User: A lysine on one strand of my target sits among prolines and arginines, right where a helical minibinder meets it. The target is a host attachment protein from Elioraea.

Target sequence: MPKKTEVLVLVADAARGELLRRGRGARPFETVATFSNPDARLPNRKLGEARPGRTHESVGPRRSAIEPRSTPRSHALVAFANALAAALDGSVKEEPGTRLVLAAPPRLLRMIEARLPKKSAAAITRTVPKDLTRLPRLALQERLAEIIATPA

Starting binder: NEEEEELEEELEDLEEQLKALIKEFKRFSKFYFERYLKAIKKGNIEEAKKILKKFLRLSKTYIGDIKEVLEEIKKVAKELKKVKKENKK

Predicted starting complex, target first:
Amino acid sequence: MPKKTEVLVLVADAARGELLRRGRGARPFETVATFSNPDARLPNRKLGEARPGRTHESVGPRRSAIEPRSTPRSHALVAFANALAAALDGSVKEEPGTRLVLAAPPRLLRMIEARLPKKSAAAITRTVPKDLTRLPRLALQERLAEIIATPA
Amino acid sequence: NEEEEELEEELEDLEEQLKALIKEFKRFSKFYFERYLKAIKKGNIEEAKKILKKFLRLSKTYIGDIKEVLEEIKKVAKELKKVKKENKK
Repeated sequence: MPKKTEVLVLVADAARGELLRRGRGARPFETVATFSNPDARLPNRKLGEARPGRTHESVGPRRSAIEPRSTPRSHALVAFANALAAALDGSVKEEPGTRLVLAAPPRLLRMIEARLPKKSAAAITRTVPKDLTRLPRLALQERLAEIIATPA
Repeated sequence: NEEEEELEEELEDLEEQLKALIKEFKRFSKFYFERYLKAIKKGNIEEAKKILKKFLRLSKTYIGDIKEVLEEIKKVAKELKKVKKENKK
């Protein structure tokens, strides 16, 4: 008897993410959302340059002489992780009982988990420390099926 | 140097990924090995053969992932060494 529980899989790296679900009664995973972080590939120098009308970080210095080269790329990554976490949380709230599976490099996994409310984080049944974003579609389907079939 | 620091961070992330992938491959291998042994103990040789065949097929994916990360580590380490030489003058 099919359960109400559906599996929602996030496949992401620092530049892009894809949210897939296994539909009721269907075998293939279906894409339900995609995400991009266009600043993931820009050098910190370019991200740190003043762009007219782009930013509001003029609220105090980015860093004193010691801090100015913090990581504008890391700020973009934090914003990206927030967006991914919000999408996961929204999906779990819409369909309670959904299992979450996260496939991403370890640092991004930690960032997403830290930004999920405890209830949504509890829905995570498996994490996979792999960047699967570059897999061709057929290979991705096979990989996700294997991931779901292998216990954590 | 900003470029040097970025490359060092990238290398650290790749090394962490490599360790995590190796850990995942060990978990995957253990899971299939235990299923294989269970089939053998039941005398179900045909099931044991299917398990071994699936293990070998899927192992290629794990090995490929590890190989890709190793190649990227090699590239980043080479670039970091080059940048360090340029900055040391």

How do they fit together?

Advisor: That lysine is the target's Lys130, which meets Leu21 on the binder's first helix and Tyr62 and Asp65 on its second. All structures and outcomes here are computed, so experiments might show different effects on binding. Each variant is compared with the parent, the best design so far.

User: What happens with aspartate in place of the binder's Glu2, arginine in place of Glu4 and methionine in place of Gln17?

Advisor: The modelled interaction gets weaker, and the parent stays. Gln17 lies against the target's Pro106, while the two glutamates make little or no contact. The variant has no reliable placement, so the cause is unclear.

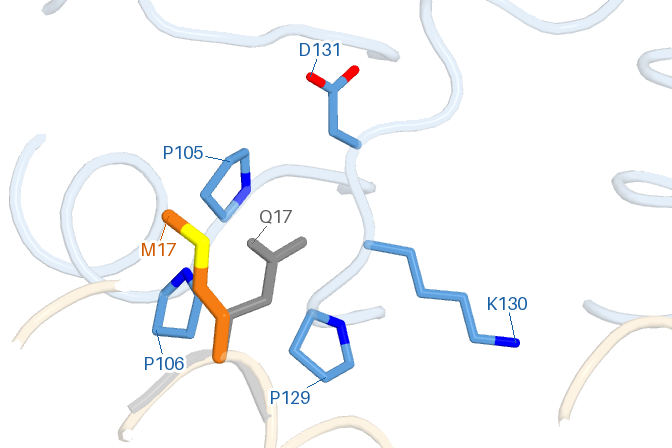
Methionine in place of Gln17, overlaid on the parent's pose near the target's Pro106 and Lys130, with the old side chain gray, the new one orange and target residues blue. Dashes in these pictures mark polar contacts in a single prediction; the discussion ignores those that don't recur across predictions.

User: And aspartate in place of Glu2, tyrosine in place of Glu9 and glutamate in place of Asp65?

Advisor: This is predicted to boost binding greatly, and it becomes the parent. The pose shifts. Asp2 forms salt bridges with the target's Arg51 and Arg69, and Tyr9 rests on its Arg107, replacing a salt bridge. Where Asp65 touched Lys130, Glu65 reaches the target's Leu135 and pairs with its Arg143. The longer acid plausibly suits that reach, though no mutation can be credited alone.

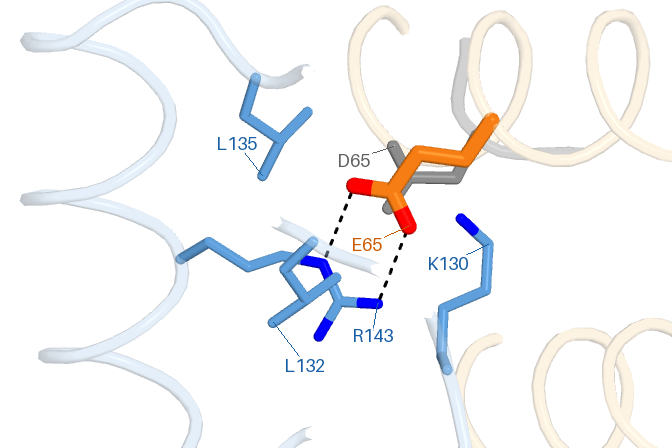
Glutamate in place of Asp65, with the target's Lys130, Leu135 and Arg143.

User: What about aspartate in place of Glu12, asparagine in place of Asp13, threonine in place of Tyr32 and tyrosine in place of Glu68?

Advisor: The variant is far less likely to bind, by the model, and has no dependable pose. In the parent, Asp13 touches the target's Pro106 and hydrogen bonds to its Arg107 backbone, while Tyr32 bonds to its Glu146. Disturbing either could matter more than changing Glu12 or Glu68, which hardly engage.

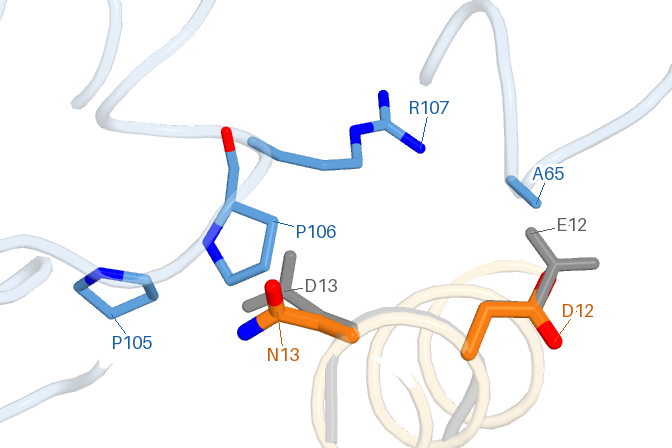
Asparagine in place of Asp13 and aspartate in place of Glu12, overlaid on the parent's pose by the target's Pro106 and Arg107.

User: Suppose I put isoleucine in place of Glu5, methionine in place of both Gln17 and Leu58, and glutamine in place of Glu68?

Advisor: Predicted binding is about unchanged, so the parent stays. Met17 still touches the target's Pro105 and Pro106 but loses Lys130 and the hydrogen bond to the Asp131 backbone. Met58 lets go of the target's Glu142, and Gln68 makes no lasting contact. Ile5 gains contact with the target's Arg69 and Thr71, perhaps offsetting the losses.

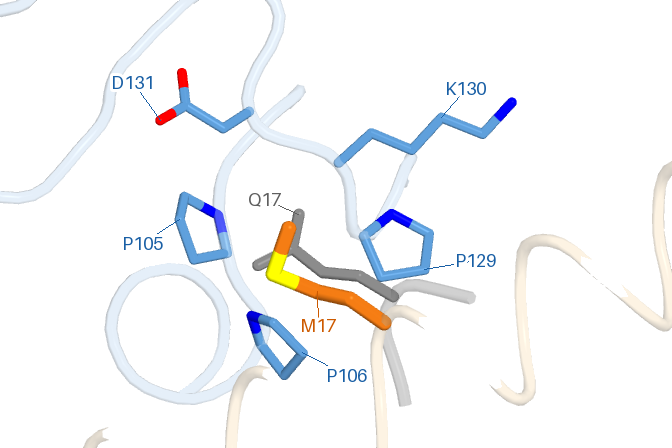
Methionine in place of Gln17, with the target's Pro105, Pro106, Lys130 and Asp131.

User: How about aspartate in place of Glu6, alanine in place of Asp13 and phenylalanine in place of Arg27?

Advisor: That is computed to be strongly unfavorable, with no trustworthy pose. Glu6 only grazes the target, and Arg27 lies against its Thr150 and Ala152. Alanine cannot make Asp13's side-chain hydrogen bond to the target's backbone, a possible cause among the three mutations.

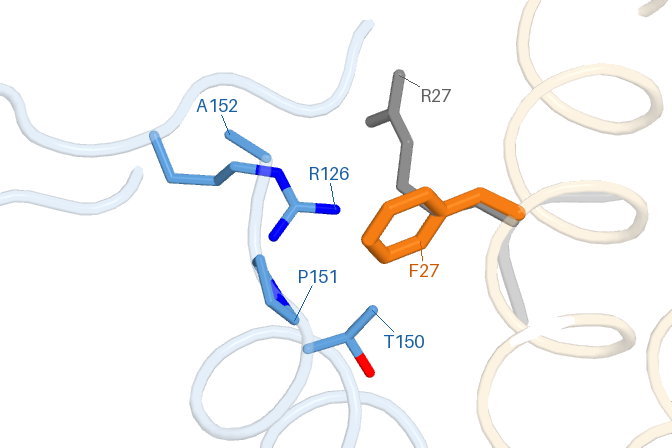
Phenylalanine in place of Arg27, overlaid on the parent's pose near the target's Arg126, Thr150 and Ala152.

User: And glutamine in place of both Glu8 and Arg27?

Advisor: The modelled interaction gets stronger, making this the parent. Position 8 has no lasting contact before or after. Arg27 sat close to the target's Arg126, positive against positive, whereas Gln27 stays clear of the target. Relief of that repulsion may outweigh the lost packing.

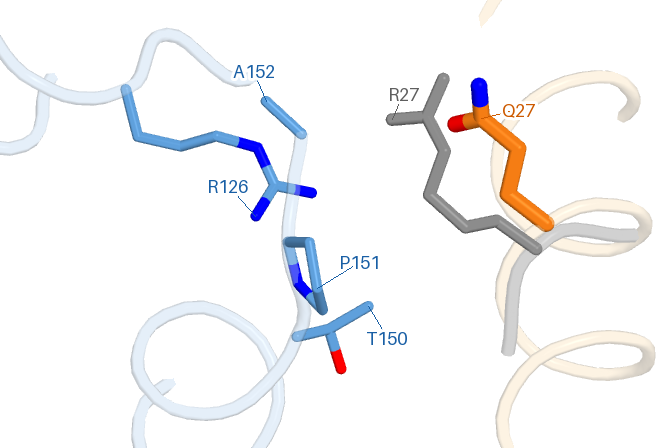
Glutamine in place of Arg27, with the target's Arg126, Thr150 and Ala152.

User: What of tyrosine in place of both Asp13 and Gln17, with alanine in place of Glu65?

Advisor: These mutations are predicted to diminish binding sharply, and no convincing pose emerges. Asp13 and Gln17 bond to the target's backbone beside its prolines, where large rings may not fit. Alanine also cannot keep Glu65's salt bridge to the target's Arg143.

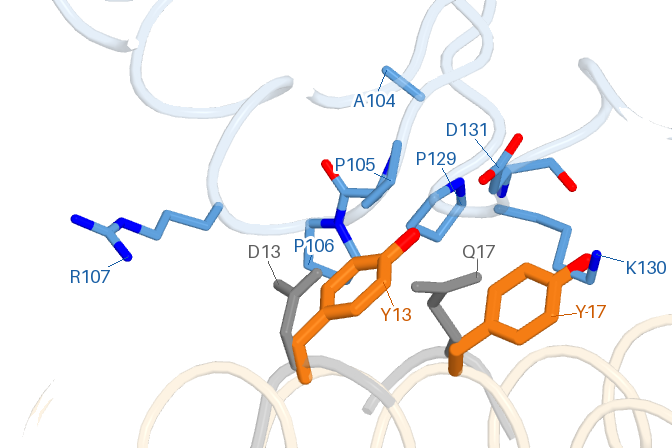
Tyrosine in place of Asp13 and Gln17, overlaid on the parent's pose by the target's Pro106, Arg107 and Asp131.

User: Arginine in place of Glu4 and alanine in place of Lys88?

Advisor: The variant is about as likely to bind, by the model, and is not kept. Both positions lie near the binder's ends, without lasting target contact before or after.

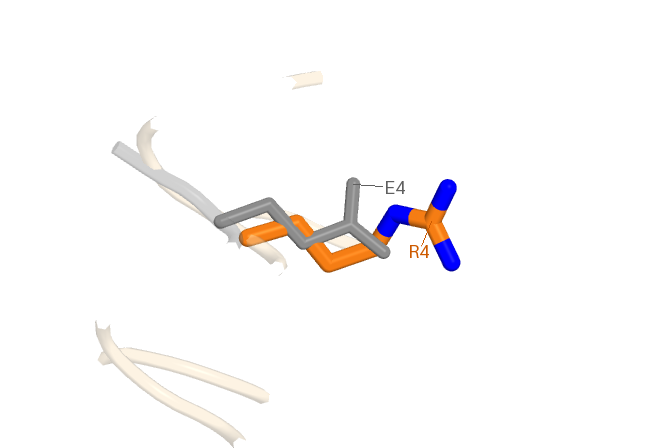
Arginine in place of Glu4, with no target residue near enough to draw.

User: Next, glutamate in place of Gln8, arginine in place of Glu24, phenylalanine in place of Tyr32 and glutamine in place of Glu79?

Advisor: The combination is computed to be favorable and becomes the parent. Glu24 paired with the target's Arg143; Arg24 instead pairs with its Glu146, rests on Thr150 and hydrogen bonds to the Pro151 backbone. These contacts may outweigh the nearby positive charges of Arg126 and Arg143. Phe32 gives up the tyrosine's bond to Glu146, but the binder's Tyr62 gains one. Positions 8 and 79 make no lasting contact.

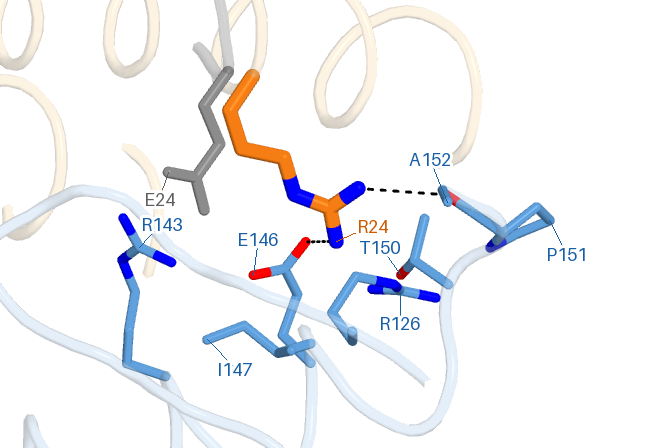
Arginine in place of Glu24, with the target's Arg126, Arg143, Glu146, Thr150 and Pro151.

User: What about histidine in place of Glu16, phenylalanine in place of Ala20, glutamine in place of Phe31 and methionine in place of Tyr62?

Advisor: The modelled interaction gets much weaker, with no reliable pose. All four original residues touch the target: Glu16 pairs with Arg110, Ala20 meets Pro129, Phe31 covers Thr150 and Pro151, and Tyr62 bonds to Arg143 and Glu146. Lost charge, crowding, lost packing or the missing hydroxyl could each contribute.

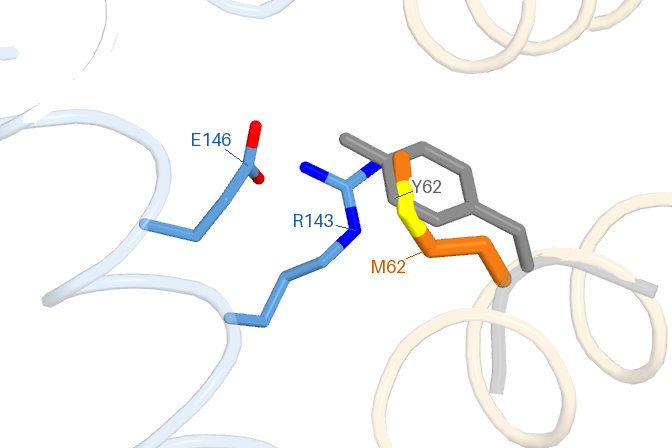
Methionine in place of Tyr62, overlaid on the parent's pose by the target's Arg143 and Glu146.

User: And methionine in place of Gln17 with threonine in place of Leu21?

Advisor: Binding is predicted to diminish greatly, and the placement becomes uncertain. Both original residues lie against the target's Lys130. Methionine was tolerated in one earlier combination, so suspicion falls partly on threonine, which is shorter than leucine and less suited to a helix.

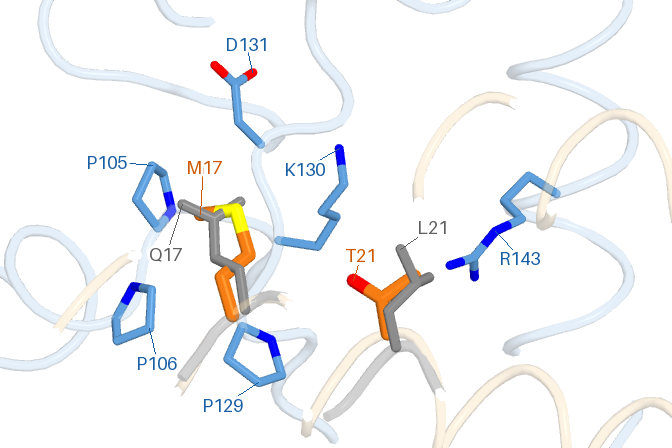
Methionine in place of Gln17 and threonine in place of Leu21, overlaid on the parent's pose around the target's Lys130.

User: Arginine in place of Glu4, with glutamate in place of Arg24?

Advisor: This variant is less likely to bind, by the model, and the parent stays. Glu24 regains the target's Arg143 but gives up Glu146, Thr150 and Pro151. Arg4 makes no lasting contact and looked neutral alongside Ala88, which points to position 24.

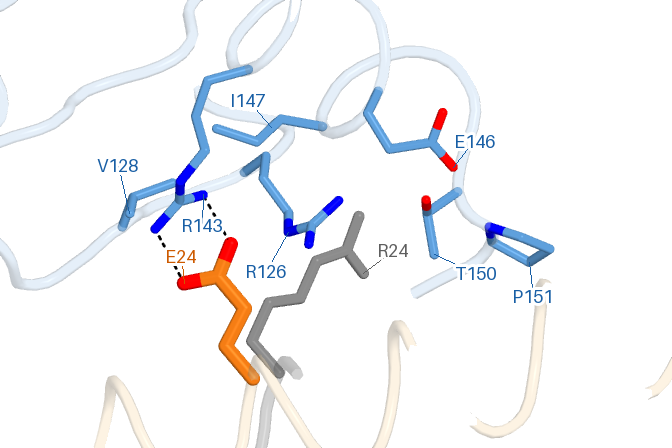
Glutamate in place of Arg24, with the target's Arg143, Glu146, Thr150 and Pro151.

User: What about arginine in place of Glu4, methionine in place of Gln17 and phenylalanine in place of Leu58?

Advisor: The set is computed to be highly unfavorable, without a dependable pose. Leu58 fits against the target's Glu142 and Glu146, where a rigid ring may be too bulky. Losing Gln17's hydrogen bond to the target's Asp131 backbone could add to that.

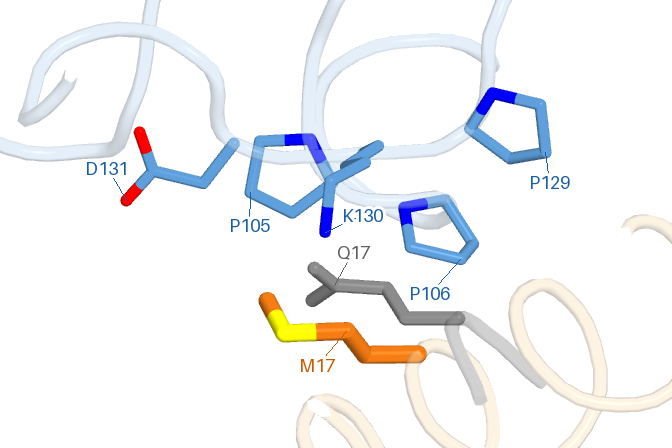
Methionine in place of Gln17, with the target's Pro106, Lys130 and Asp131.

User: Histidine in place of Arg24 and phenylalanine in place of Glu68?

Advisor: The modelled interaction gets far weaker. His24 bonds to the target's Lys130 instead of reaching Glu146 and Pro151. Glu68 has salt bridges to the target's Lys130 and Arg134 in this parent, while Phe68 merely leans on Arg134. Both losses of charge pairing probably matter.

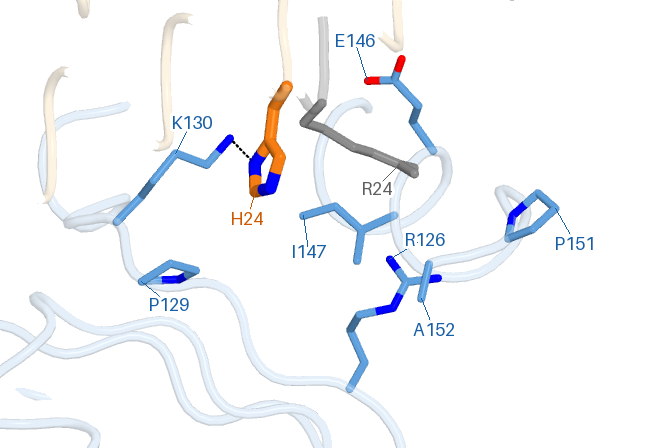
Histidine in place of Arg24, with the target's Lys130, Glu146 and Pro151.

User: And arginine in place of Glu4 with aspartate in place of Asn87?

Advisor: The pair is computed to be roughly neutral, so the parent stays. Neither position holds a contact with the target, before or after.

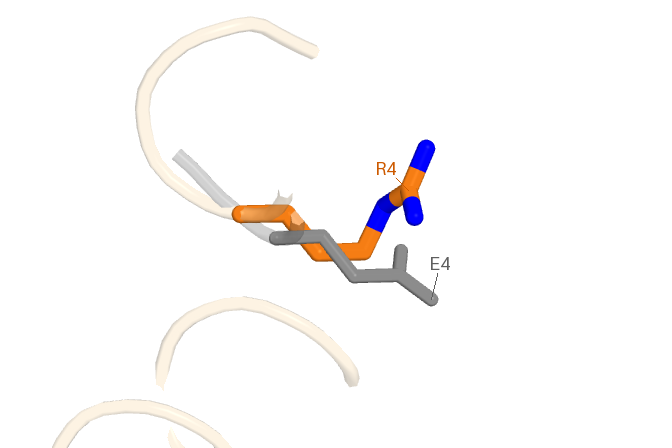
Arginine in place of Glu4, with no target residue within drawing range.

User: Which design comes out best, and what does this target want?

Advisor: The best carries Asp2, Tyr9, Arg24, Gln27, Phe32, Glu65 and Gln79. It is far more likely to bind than the start, by the model, and its interface is predicted with confidence.

Final binder: NDEEEELEYELEDLEEQLKALIKRFKQFSKFFFERYLKAIKKGNIEEAKKILKKFLRLSKTYIGEIKEVLEEIKKVAKQLKKVKKENKK

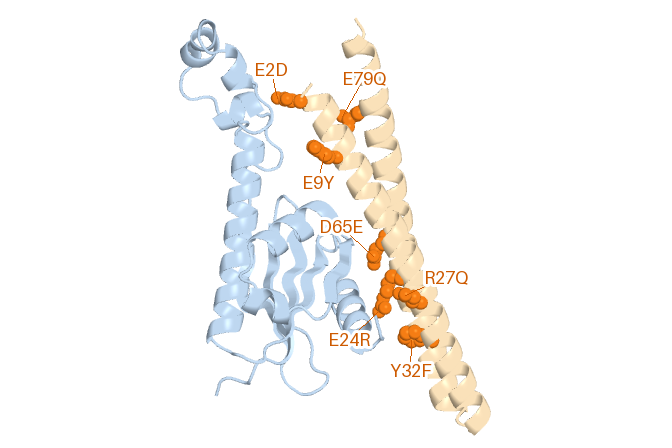
The final complex, with the target pale blue, the binder pale orange and side chains that differ from the start as orange spheres.

The predictions favor acids facing the target's positive residues: the binder's Glu16 at Arg110, Glu65 at Arg143, and Glu68 and Glu72 at Arg134. They favor the binder's Asp13 and Gln17 for backbone hydrogen bonds around the target's Pro106 and Asp131. Near the target's Glu146, they favor the binder's long, positive Arg24 and the hydroxyl of Tyr62. Packing comes from the binder's small Ala20 and nonpolar Leu21, Phe28, Phe31 and Leu58, while its Asp2 and Tyr9 keep no steady contact in the final model.

The predictions argue against arginine at binder position 27, beside the target's Arg126, and against glutamate or histidine at 24. Replacing Asp13, shrinking Leu21, or putting rings at 17, 20, 58 or 68 also looks risky, though these mutations only ever appear in combination.